# Mutations at the interface between an antibody Fv and an ABM domain-containing protein

The target was a bacterial ABM domain-containing protein.

Target sequence: MECFIFARFHARRGNESAVARALLEVVAPSREEPGCLSIHAFRSTRDPQLFYIHSRWKDEAAFENHAGLPHTVRFVGRVETLIDHPLEVTRAERIG

Starting Fv, numbered sequentially along its heavy (H:) and light (L:) chains, with target residues left unprefixed: VH: EVQLVESGGGLVQPGGSLRLSCAASGFTLSKYRMSWVRQAPGKGLEWVASIKGSVGSTDYADSVKGRFTISADTSKNTAYLQMNSLRAEDTAVYYCARPAELSYYFELWGQGTLVTVSS VL: DIQMTQSPSSLSASVGDRVTITCRASQDTEMFVAWYQQKPGKAPKLLIYSTSRLQSGVPSRFSGSGSGTDFTLTISSLQPEDFATYYCQQFYNRKFTFGQGTKVEIK

Folding the sequences together gives this model.
């Protein structure tokens, strides 16, 4: 069953560019993972501090493998120094 | 209230087996990389095994691979460590530990359960 | 696999002293480290995550820094309750690795 992930990042004031850069750095290698069906980074058009990642994975196991890979672990550590709210990740299923 | 409670420790002979339990309350266990970390008497901390996800993605330290099996029962919100072919060097306090949901450092620990492997 | 080596193995210091503990990784993984405090008979307690971020409820006299292979935990003004053993930890390639520990004794 495909696994959909919505991640939300709120940059500390002044860290917006650093968060955007970190998102781009993790998205590229993540897209190359065999289990990654799609992954994209987004910035809110109204709040320059607010960013998102949406990703689709072959199954839950593919996402959990991704969560343990070096590029993902580095990304989480880096972004934790840049954000002012806890990182939010929601797993979802498609309903339409 | 968020907590972890370990059980199942005791005295066992070399070559024997033992199953440890880690009962989680106040959170959904499968959302976290639940781990076992052990500490031999007078020694430092050593990570043993981890499990994450509803299907149970597992990882093991080289020192226990092939002998120990980590598992989880999501209906009981409990993780387990099946320890087989026990050796004297497996003698330790075994802690169950949980990282933050999206992180790789342990913010919640149980109080530990003692495993003694002795003739 | 990586090894985490702490220095010193133990130290004695007076209340009010600045204490520095170092942790060296056997290779540069570009990863971050966490620091834990453990008092006798108790489970470890997280102090620092992501190398430099203070865990909620931890006194501001604790700080962390470092990059590459060298990481430092600093206690700016040692207090009697800081008598404990301290561990660094890194997660790399799906495995957790702890340093061997540094015991801090109050003179």
């Amino acid at each position: 069953m495909e696994c959909f992930i919505f991640a939300r990042f709120h940059a500390r004031r002044g860290n917006e560019s650093a968060v955007a850069r970190a998102l781009l750095e993790v998205v590229a290698p993540s897209r190359e993972e065999p289990g990654c069906l799609s992954i994209h980074a987004f910035r809110s058009t109204r709040d320059p501090q607010l960013f998102y990642i949406h990703s689709r994975w072959k199954d839950e196991a593919a996402f959990e493998n991704h969560a343990g890979l070096p590029h993902t672990v580095r990304f989480v550590g880096r972004v934790e120094t840049l954000i002012d709210h806890p990182l939010e990740v929601t797993r979802a299923e498609r309903i339409g | 209230e968020v907590q972890l409670v370990e059980s199942g420790g005791g005295l066992v002979q070399p070559g024997g087996s033992l199953r440890l339990s880690c009962a989680a309350s106040g959170f959904t266990l499968s959302k976290y990389r639940m781990s076992w970390v052990r500490q031999a008497p007078g020694k430092g901390l050593e990570w043993v095994a981890s499990i994450k996800g509803s299907v149970g993605s597992t990882d093991y330290a080289d020192s226990v691979k092939g002998r120990f099996t980590i598992s989880a029962d999501t209906s009981k919100n409990t993780a387990y460590l099946q320890m087989n072919s026990l050796r004297a060097e497996d003698t330790a306090v075994y802690y169950c530990a949980r990282p933050a949901e999206l992180s790789y450092y342990f913010e919640l620990w149980g109080q530990g359960t003692l495993v003694t492997v002795s003739s | 696999d990586i090894q985490m080596t702490q220095s010193p193995s133990s130290l004695s210091a007076s209340v009010g002293d600045r204490v520095t503990i170092t942790c060296r990784a056997s290779q540069d993984t570009e990863m971050f480290v966490a620091w834990y405090q453990q008092k006798p008979g108790k489970a470890p307690k997280l102090l620092i995550y992501s190398t430099s971020r203070l865990q909620s409820g931890v006194p501001s006299r604790f700080s962390g820094s470092g990059s590459g292979t060298d990481f430092t935990l600093t206690i700016s003004s040692l207090q009697p309750e800081d008598f404990a053993t301290y561990y660094c930890q890194q997660f790399y390639n799906r495995k957790f690795t702890f340093g061997q520990g540094t015991k801090v004794e109050i003179k």

All structures and changes in binding described here were computed, and none was verified by experiment.

## The CDR-H2 loop and the light-chain surface

The first variant, H:Val55Leu + L:Arg53Tyr, was predicted to be strongly deleterious relative to the starting design, which remained the baseline. H:Val55 in CDR-H2 had made a backbone hydrogen bond to Glu60, while L:Arg53 in CDR-L2 had rested against Thr81, near the like-charged Arg12. The variant could not be placed reliably on the target, so any relief of charge repulsion was apparently outweighed.

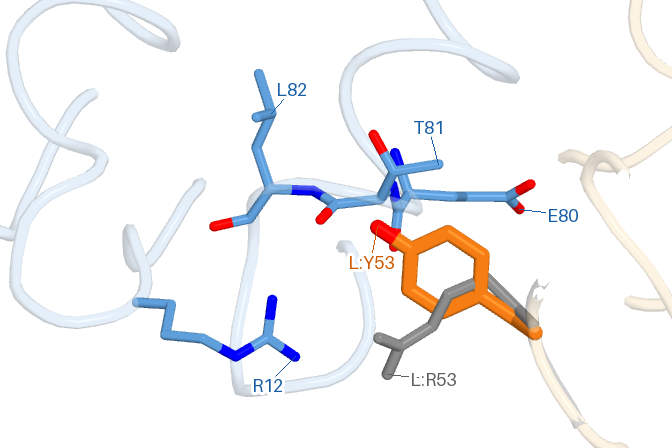
L:Arg53Tyr beside Arg12, Glu80 and Thr81, with the old side chain in gray, the new one in orange and target residues in blue. Throughout, dashed lines are the polar contacts of just the one model drawn; the text goes by what most predictions agree on, which may be fewer bonds.

H:Ser103Thr + L:Phe32His was also predicted to be highly deleterious. In the baseline, H:Ser103 in CDR-H3 hydrogen-bonded to Glu80, and L:Phe32 in CDR-L1 lay over Gly77 and Arg78. No dependable complex emerged after mutation. Glycine leaves a shallow patch on a helix that may suit a phenyl ring better than a polar imidazole, although the added methyl group of threonine could also have been responsible.

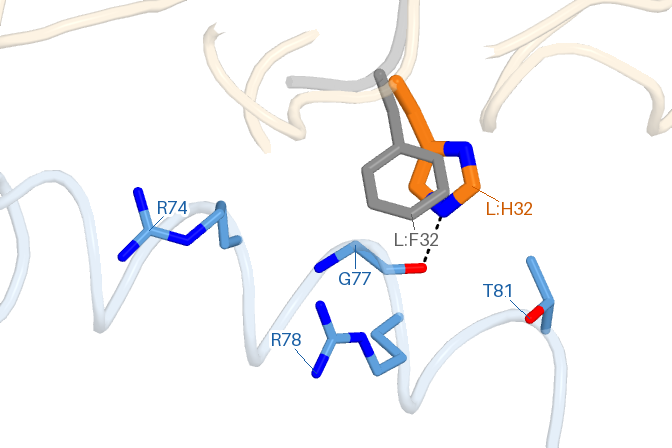
L:Phe32His with Arg74, Gly77, Arg78 and Thr81 of the target.

A strongly deleterious effect was predicted for H:Ser54Thr + L:Arg53Tyr. H:Ser54 had hydrogen-bonded to Glu60 through both backbone and side chain, whereas the variant's binding mode was uncertain. The recurrence of L:Arg53Tyr cast suspicion on a bulky ring beside Thr81, but that mutation was never examined alone.

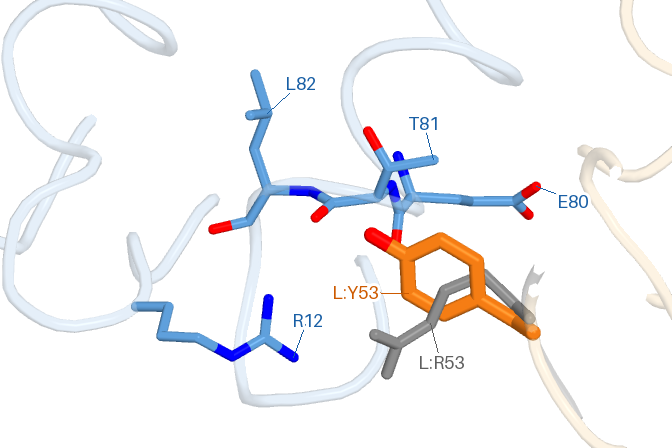
L:Arg53Tyr near target residues Arg12, Glu80, Thr81 and Leu82.

H:Gly53Arg + L:Phe32Gln was predicted to be severely deleterious. H:Gly53 had only grazed Glu60 and Glu64, and although arginine would complement their charge, no trustworthy structure supported such a pairing. Either the lost backbone freedom of glycine or the removal of the ring over Gly77 might account for the result.

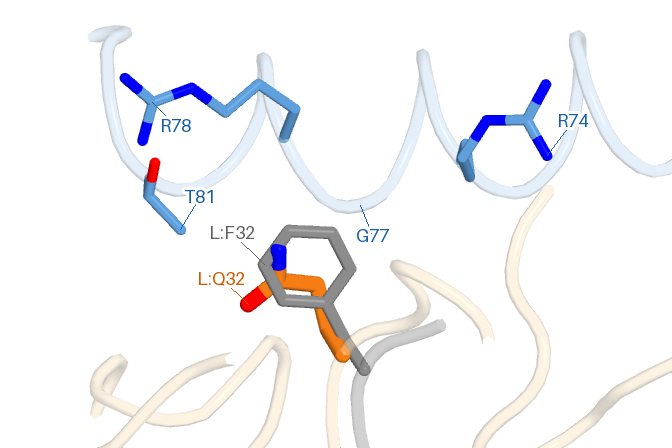
L:Phe32Gln alongside Arg74, Gly77, Arg78 and Thr81 of the target.

## The helical face from Pro70 to Thr81

The single mutation L:Met31Leu was predicted to be neutral and was not retained. Methionine at this CDR-L1 position had packed against Pro70, Val73 and Arg74, and leucine kept the contacts with Val73 and Arg74. A hydrophobic side chain of similar size therefore seemed sufficient, even without reaching Pro70.

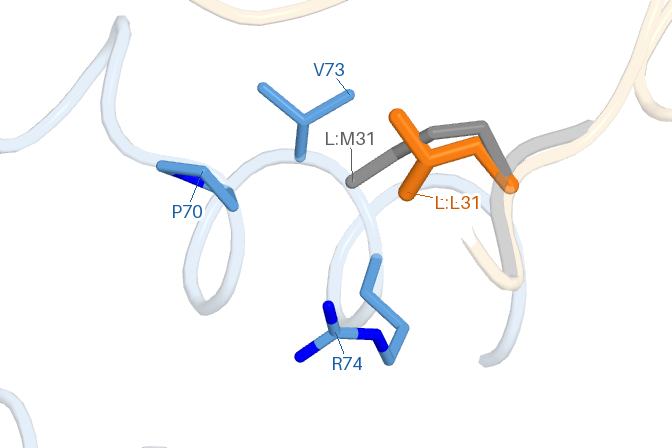
L:Met31Leu with target residues Pro70, Val73 and Arg74.

L:Phe91Ser, in CDR-L3, was predicted to be strongly deleterious on its own. The phenyl ring had covered Val73, and with serine the Fv had no well-defined position on the target. A small hydroxyl side chain can do little to shield a valine from water, which suggested that hydrophobic bulk here helped anchor the interface.

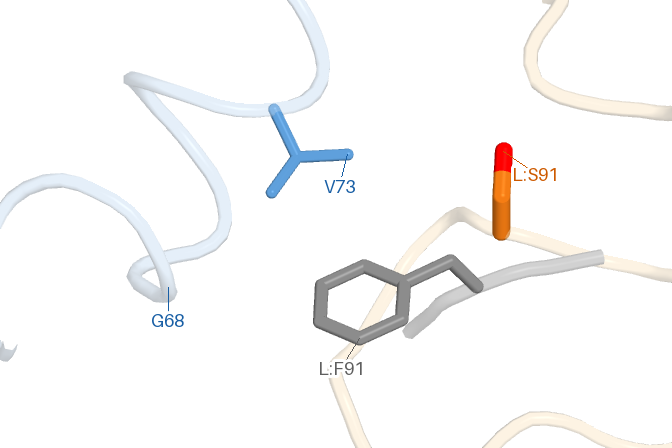
L:Phe91Ser near Gly68 and Val73 of the target.

For H:Tyr104Trp + L:Ser50His, the prediction was highly deleterious. H:Tyr104 in CDR-H3 had hydrogen-bonded to the backbone of Ala67 while packing against Val73 and Val76, and L:Ser50 in CDR-L2 had hydrogen-bonded to Glu80. Both replacements were larger, making crowding plausible, but the modelled complex was too uncertain to show it.

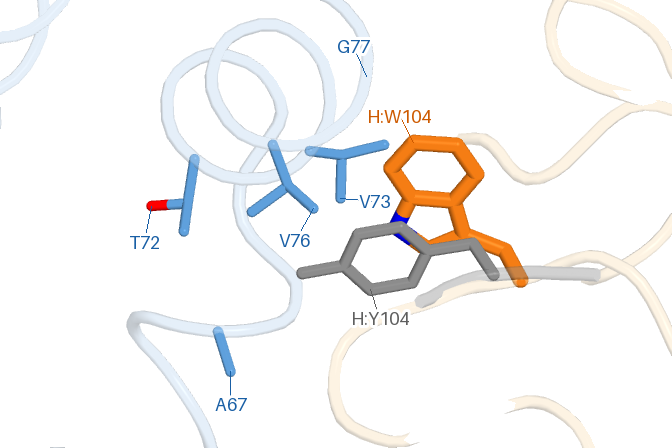
H:Tyr104Trp among target residues Ala67, Thr72, Val73 and Val76.

L:Ser50Tyr alone was predicted to be severely deleterious. The serine's hydrogen bond to Glu80 gave way to no reliable bound arrangement. Tyrosine also carries a hydroxyl, but at the far end of a rigid ring, so the position probably required a short side chain close to the helix.

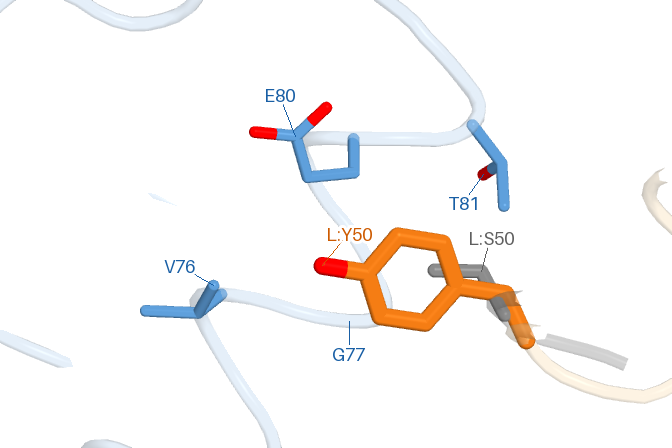
L:Ser50Tyr beside Val76, Gly77, Glu80 and Thr81 of the target.

H:Ser54Ala + L:Thr29Val was predicted to be strongly deleterious. Each mutation removed a hydroxyl, one from the serine bonded to Glu60 and the other from a CDR-L1 threonine that only brushed Arg74. The variant's contacts could not be established, and the penalty could not be assigned to either site.

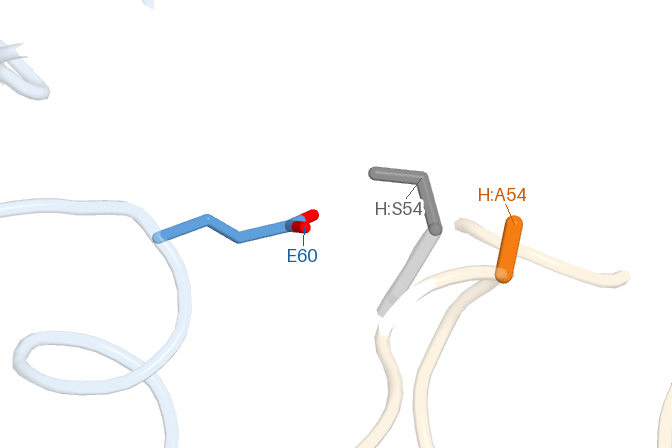
H:Ser54Ala with the target's Glu60.

A deleterious effect, though a less severe one, was predicted for H:Tyr104Phe + H:Tyr105Phe. H:Phe104 still packed against Val73 but lost Val76 and the hydrogen bond to Ala67, while H:Phe105 gave up the tyrosine's marginal contact with Glu80. The bond from H:Ser103 to Glu80 also disappeared, and a new one from L:Arg94 to the Asn65 side chain did not compensate. One or both tyrosine hydroxyls may have helped align CDR-H3 on the target.

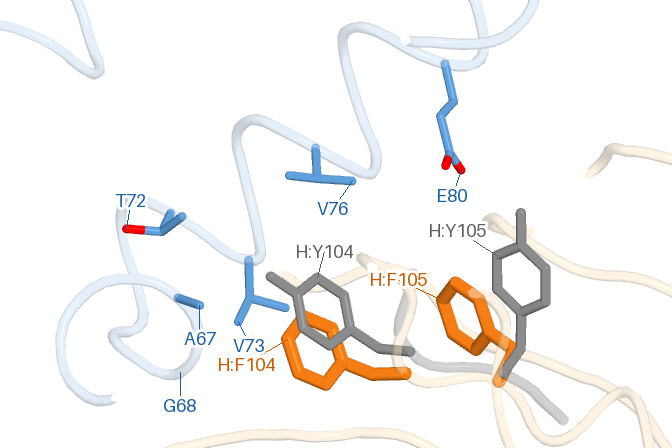
H:Tyr104Phe + H:Tyr105Phe with target residues including Ala67, Val73, Val76 and Glu80.

## CDR-L1 and Arg74

L:Thr29Asn was predicted to be beneficial, and this variant replaced the starting design as the baseline. Asparagine, like threonine, made only glancing contact with Arg74, and elsewhere H:Leu102 lost its packing against Leu87. The contacts did not explain the gain.

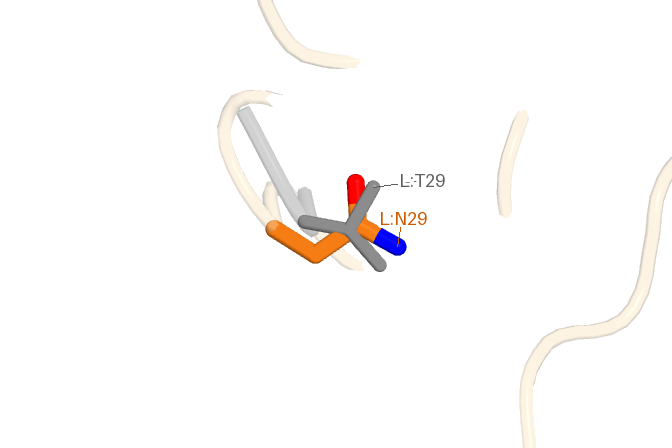
L:Thr29Asn, with no target residue near enough to be drawn.

Added to this baseline, H:Lys31Asp + L:Glu30Gly was predicted to be beneficial and was carried forward. Position H:31, in CDR-H1, had no persistent target contact with either side chain. L:Gly30 surrendered the glutamate's packing and salt bridge with Arg74, but the neighbouring L:Asn29 gained a backbone hydrogen bond to that arginine. Glycine may have let the loop turn its backbone toward Arg74, and exposed salt bridges often contribute little. A longer-range effect of the heavy-chain charge reversal remained possible.

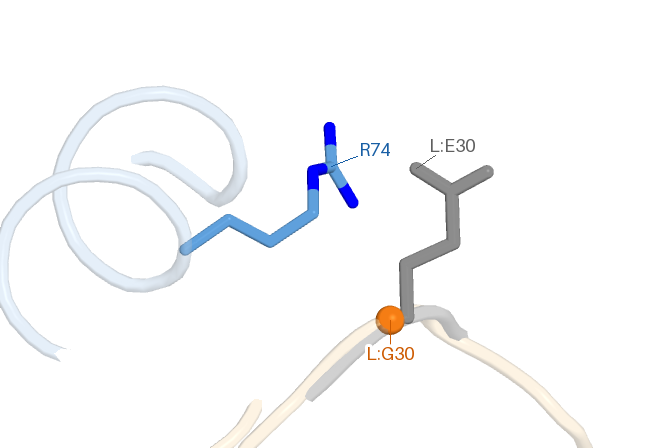
L:Glu30Gly next to Arg74 of the target.

## The surfaces around Glu80 and Glu64

L:Phe32Val + L:Arg53Lys was predicted to be highly deleterious. Valine touched Gly77 but no longer reached Arg78. Lysine stayed against Thr81 and near Arg12, but lost the packing on Glu80 that arginine made in this baseline, and L:Ser50 lost contact with Gly77. The smaller side chains appeared to cover the helix less completely, consistent with the poor predictions for the other pairs that replaced L:Phe32.

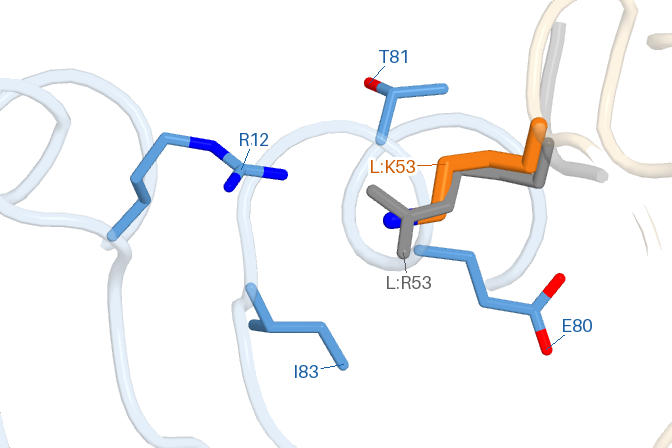
L:Arg53Lys with target residues Arg12, Glu80, Thr81 and Ile83.

The prediction for H:Lys52Tyr + H:Leu102Phe was deleterious. In CDR-H2, tyrosine kept the packing against Glu64, added Ala67 and replaced a like-charge approach to Arg91 with a hydrogen bond, but forfeited the salt bridge to Glu64. In CDR-H3, phenylalanine retained the leucine's contacts with Ala67, Val76 and Val89 and extended to Phe63, Thr72 and Leu87. H:Ser54 and L:Arg94 gained hydrogen bonds to Glu64 and Asn65, respectively, while L:Arg53 stopped packing against Glu80. The broader contact thus brought no predicted advantage, perhaps because the salt bridge mattered more or the larger ring fitted with strain.

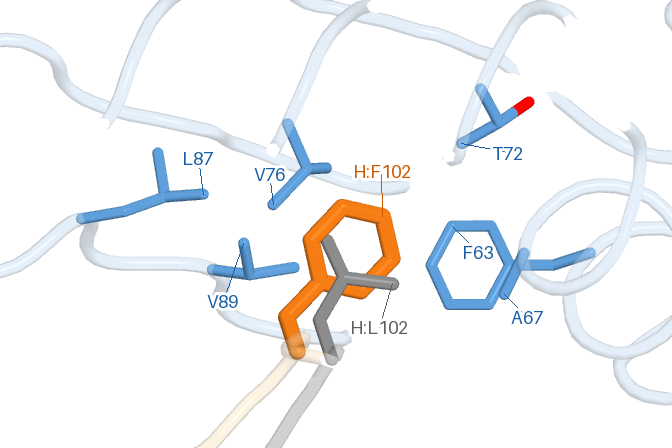
H:Leu102Phe amid Phe63, Ala67, Thr72, Val76, Leu87 and Val89 of the target.

H:Tyr105Arg + L:Tyr92Met was predicted to be beneficial and became the baseline. Where tyrosine had scarcely reached Glu80, H:Arg105 formed a salt bridge, and H:Ser103 regained its hydrogen bond to the same carboxylate. L:Met92 in CDR-L3 kept the contact with Pro70 and added Val73. H:Leu102 gained Phe63, although both it and H:Tyr104 lost Val76, and L:Met31 lost Pro70. Charge pairing at Glu80 and a flexible nonpolar chain on the hydrophobic patch were both plausible sources of the benefit, and their contributions were not separated.

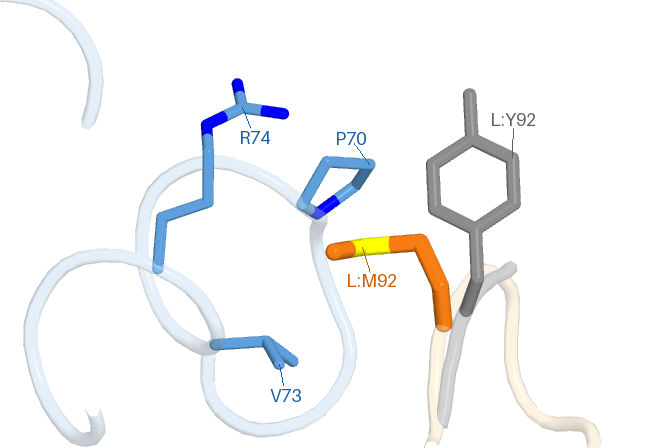
L:Tyr92Met beside target residues Pro70, Val73 and Arg74.

H:Ser54Tyr + H:Ser57Arg was predicted to be neutral and was not adopted. H:Tyr54 traded the hydrogen bond to Glu60 for packing against Glu60 and Arg91, and H:Arg57 reached Glu64 from a previously unengaged CDR-H2 position. L:Arg94 gained a salt bridge to Glu64 and a hydrogen bond to its backbone, and H:Tyr104 recovered Val76. Serine at H:54 was therefore replaceable in this setting, possibly because the new contacts made up for it.

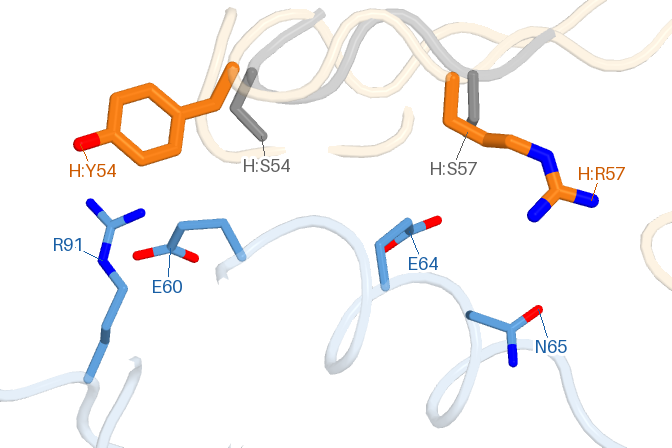
H:Ser54Tyr + H:Ser57Arg with Glu60, Glu64, Asn65 and Arg91 of the target.

L:Tyr49His + L:Arg94Ser was predicted to be strongly deleterious. The framework residue L:Tyr49 had packed against Glu80, whereas L:Arg94 in CDR-L3 only skimmed Glu64, Asn65 and Gly68 in this baseline. The variant yielded no credible binding geometry. Reduced cover over Glu80 or the loss of positive charge near Glu64 could have contributed.

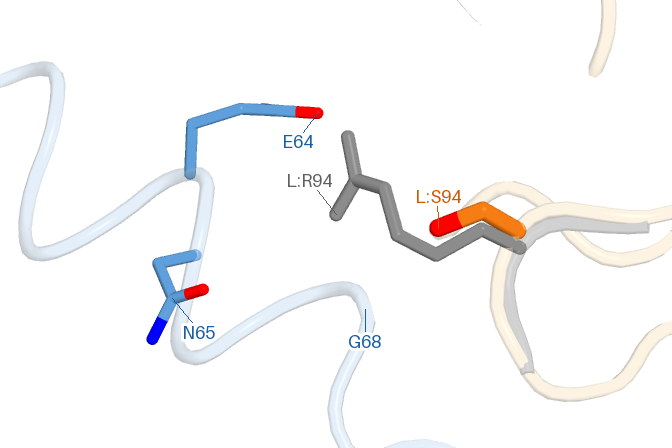
L:Arg94Ser near target residues Glu64, Asn65 and Gly68.

For L:Arg53His + L:Asn93Ile, the predicted effect was deleterious. L:Arg53 had by then formed hydrogen bonds to the backbone of Glu80 and Ile83, whereas histidine made only faint contact with Glu80. Position L:93, in CDR-L3, remained at the fringe of Pro70. The contacts suggested that the reach of arginine outweighed its proximity to Arg12, though an effect of the isoleucine could not be excluded.

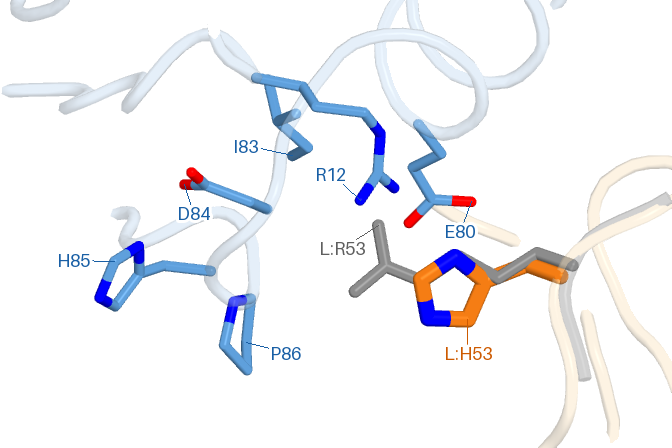
L:Arg53His with target residues including Arg12, Glu80 and Ile83.

## The interface as a whole

The best design combined H:Lys31Asp + H:Tyr105Arg + L:Thr29Asn + L:Glu30Gly + L:Tyr92Met. Together these mutations were predicted to be strongly beneficial relative to the start, and the interface was modelled with confidence.

Final Fv: VH: EVQLVESGGGLVQPGGSLRLSCAASGFTLSDYRMSWVRQAPGKGLEWVASIKGSVGSTDYADSVKGRFTISADTSKNTAYLQMNSLRAEDTAVYYCARPAELSYRFELWGQGTLVTVSS VL: DIQMTQSPSSLSASVGDRVTITCRASQDNGMFVAWYQQKPGKAPKLLIYSTSRLQSGVPSRFSGSGSGTDFTLTISSLQPEDFATYYCQQFMNRKFTFGQGTKVEIK

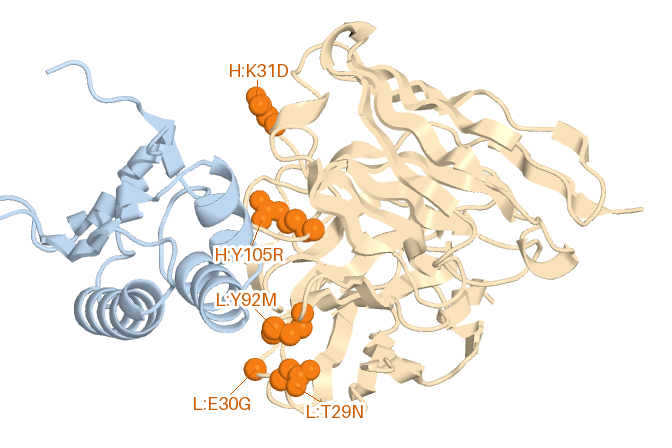
The final complex, with the target in pale blue, the binder in pale orange and side chains that differ from the start as orange spheres.

The predictions favored a binder that covered the target's helical face with nonpolar side chains: L:Phe91 against Val73, L:Met92 across Pro70 and Val73, and the ring of L:Phe32 over Gly77, Arg78 and Thr81. H:Tyr104 supplied both a ring for Val73 and a hydroxyl for the Ala67 backbone, while the medium-sized H:Leu102 lay against Phe63, Ala67 and Val89.

Around this core, they favored polar partners for the target's charges. Glu80 was surrounded by the small hydroxyl residues L:Ser50 and H:Ser103, the cationic H:Arg105 and the ring of L:Tyr49, with the long L:Arg53 reaching its backbone. H:Lys52 paired with Glu64, H:Glu101 with Arg91 and H:Ser54 with Glu60, while the backbone of L:Asn29, next to a glycine, met Arg74.

The clearest changes to avoid, each predicted to be strongly deleterious in isolation, were a bulky ring at L:50 and a small polar residue at L:91. Replacing L:Phe32, L:Arg53 or H:Tyr104 was also consistently disfavored, although that evidence came only from paired mutations.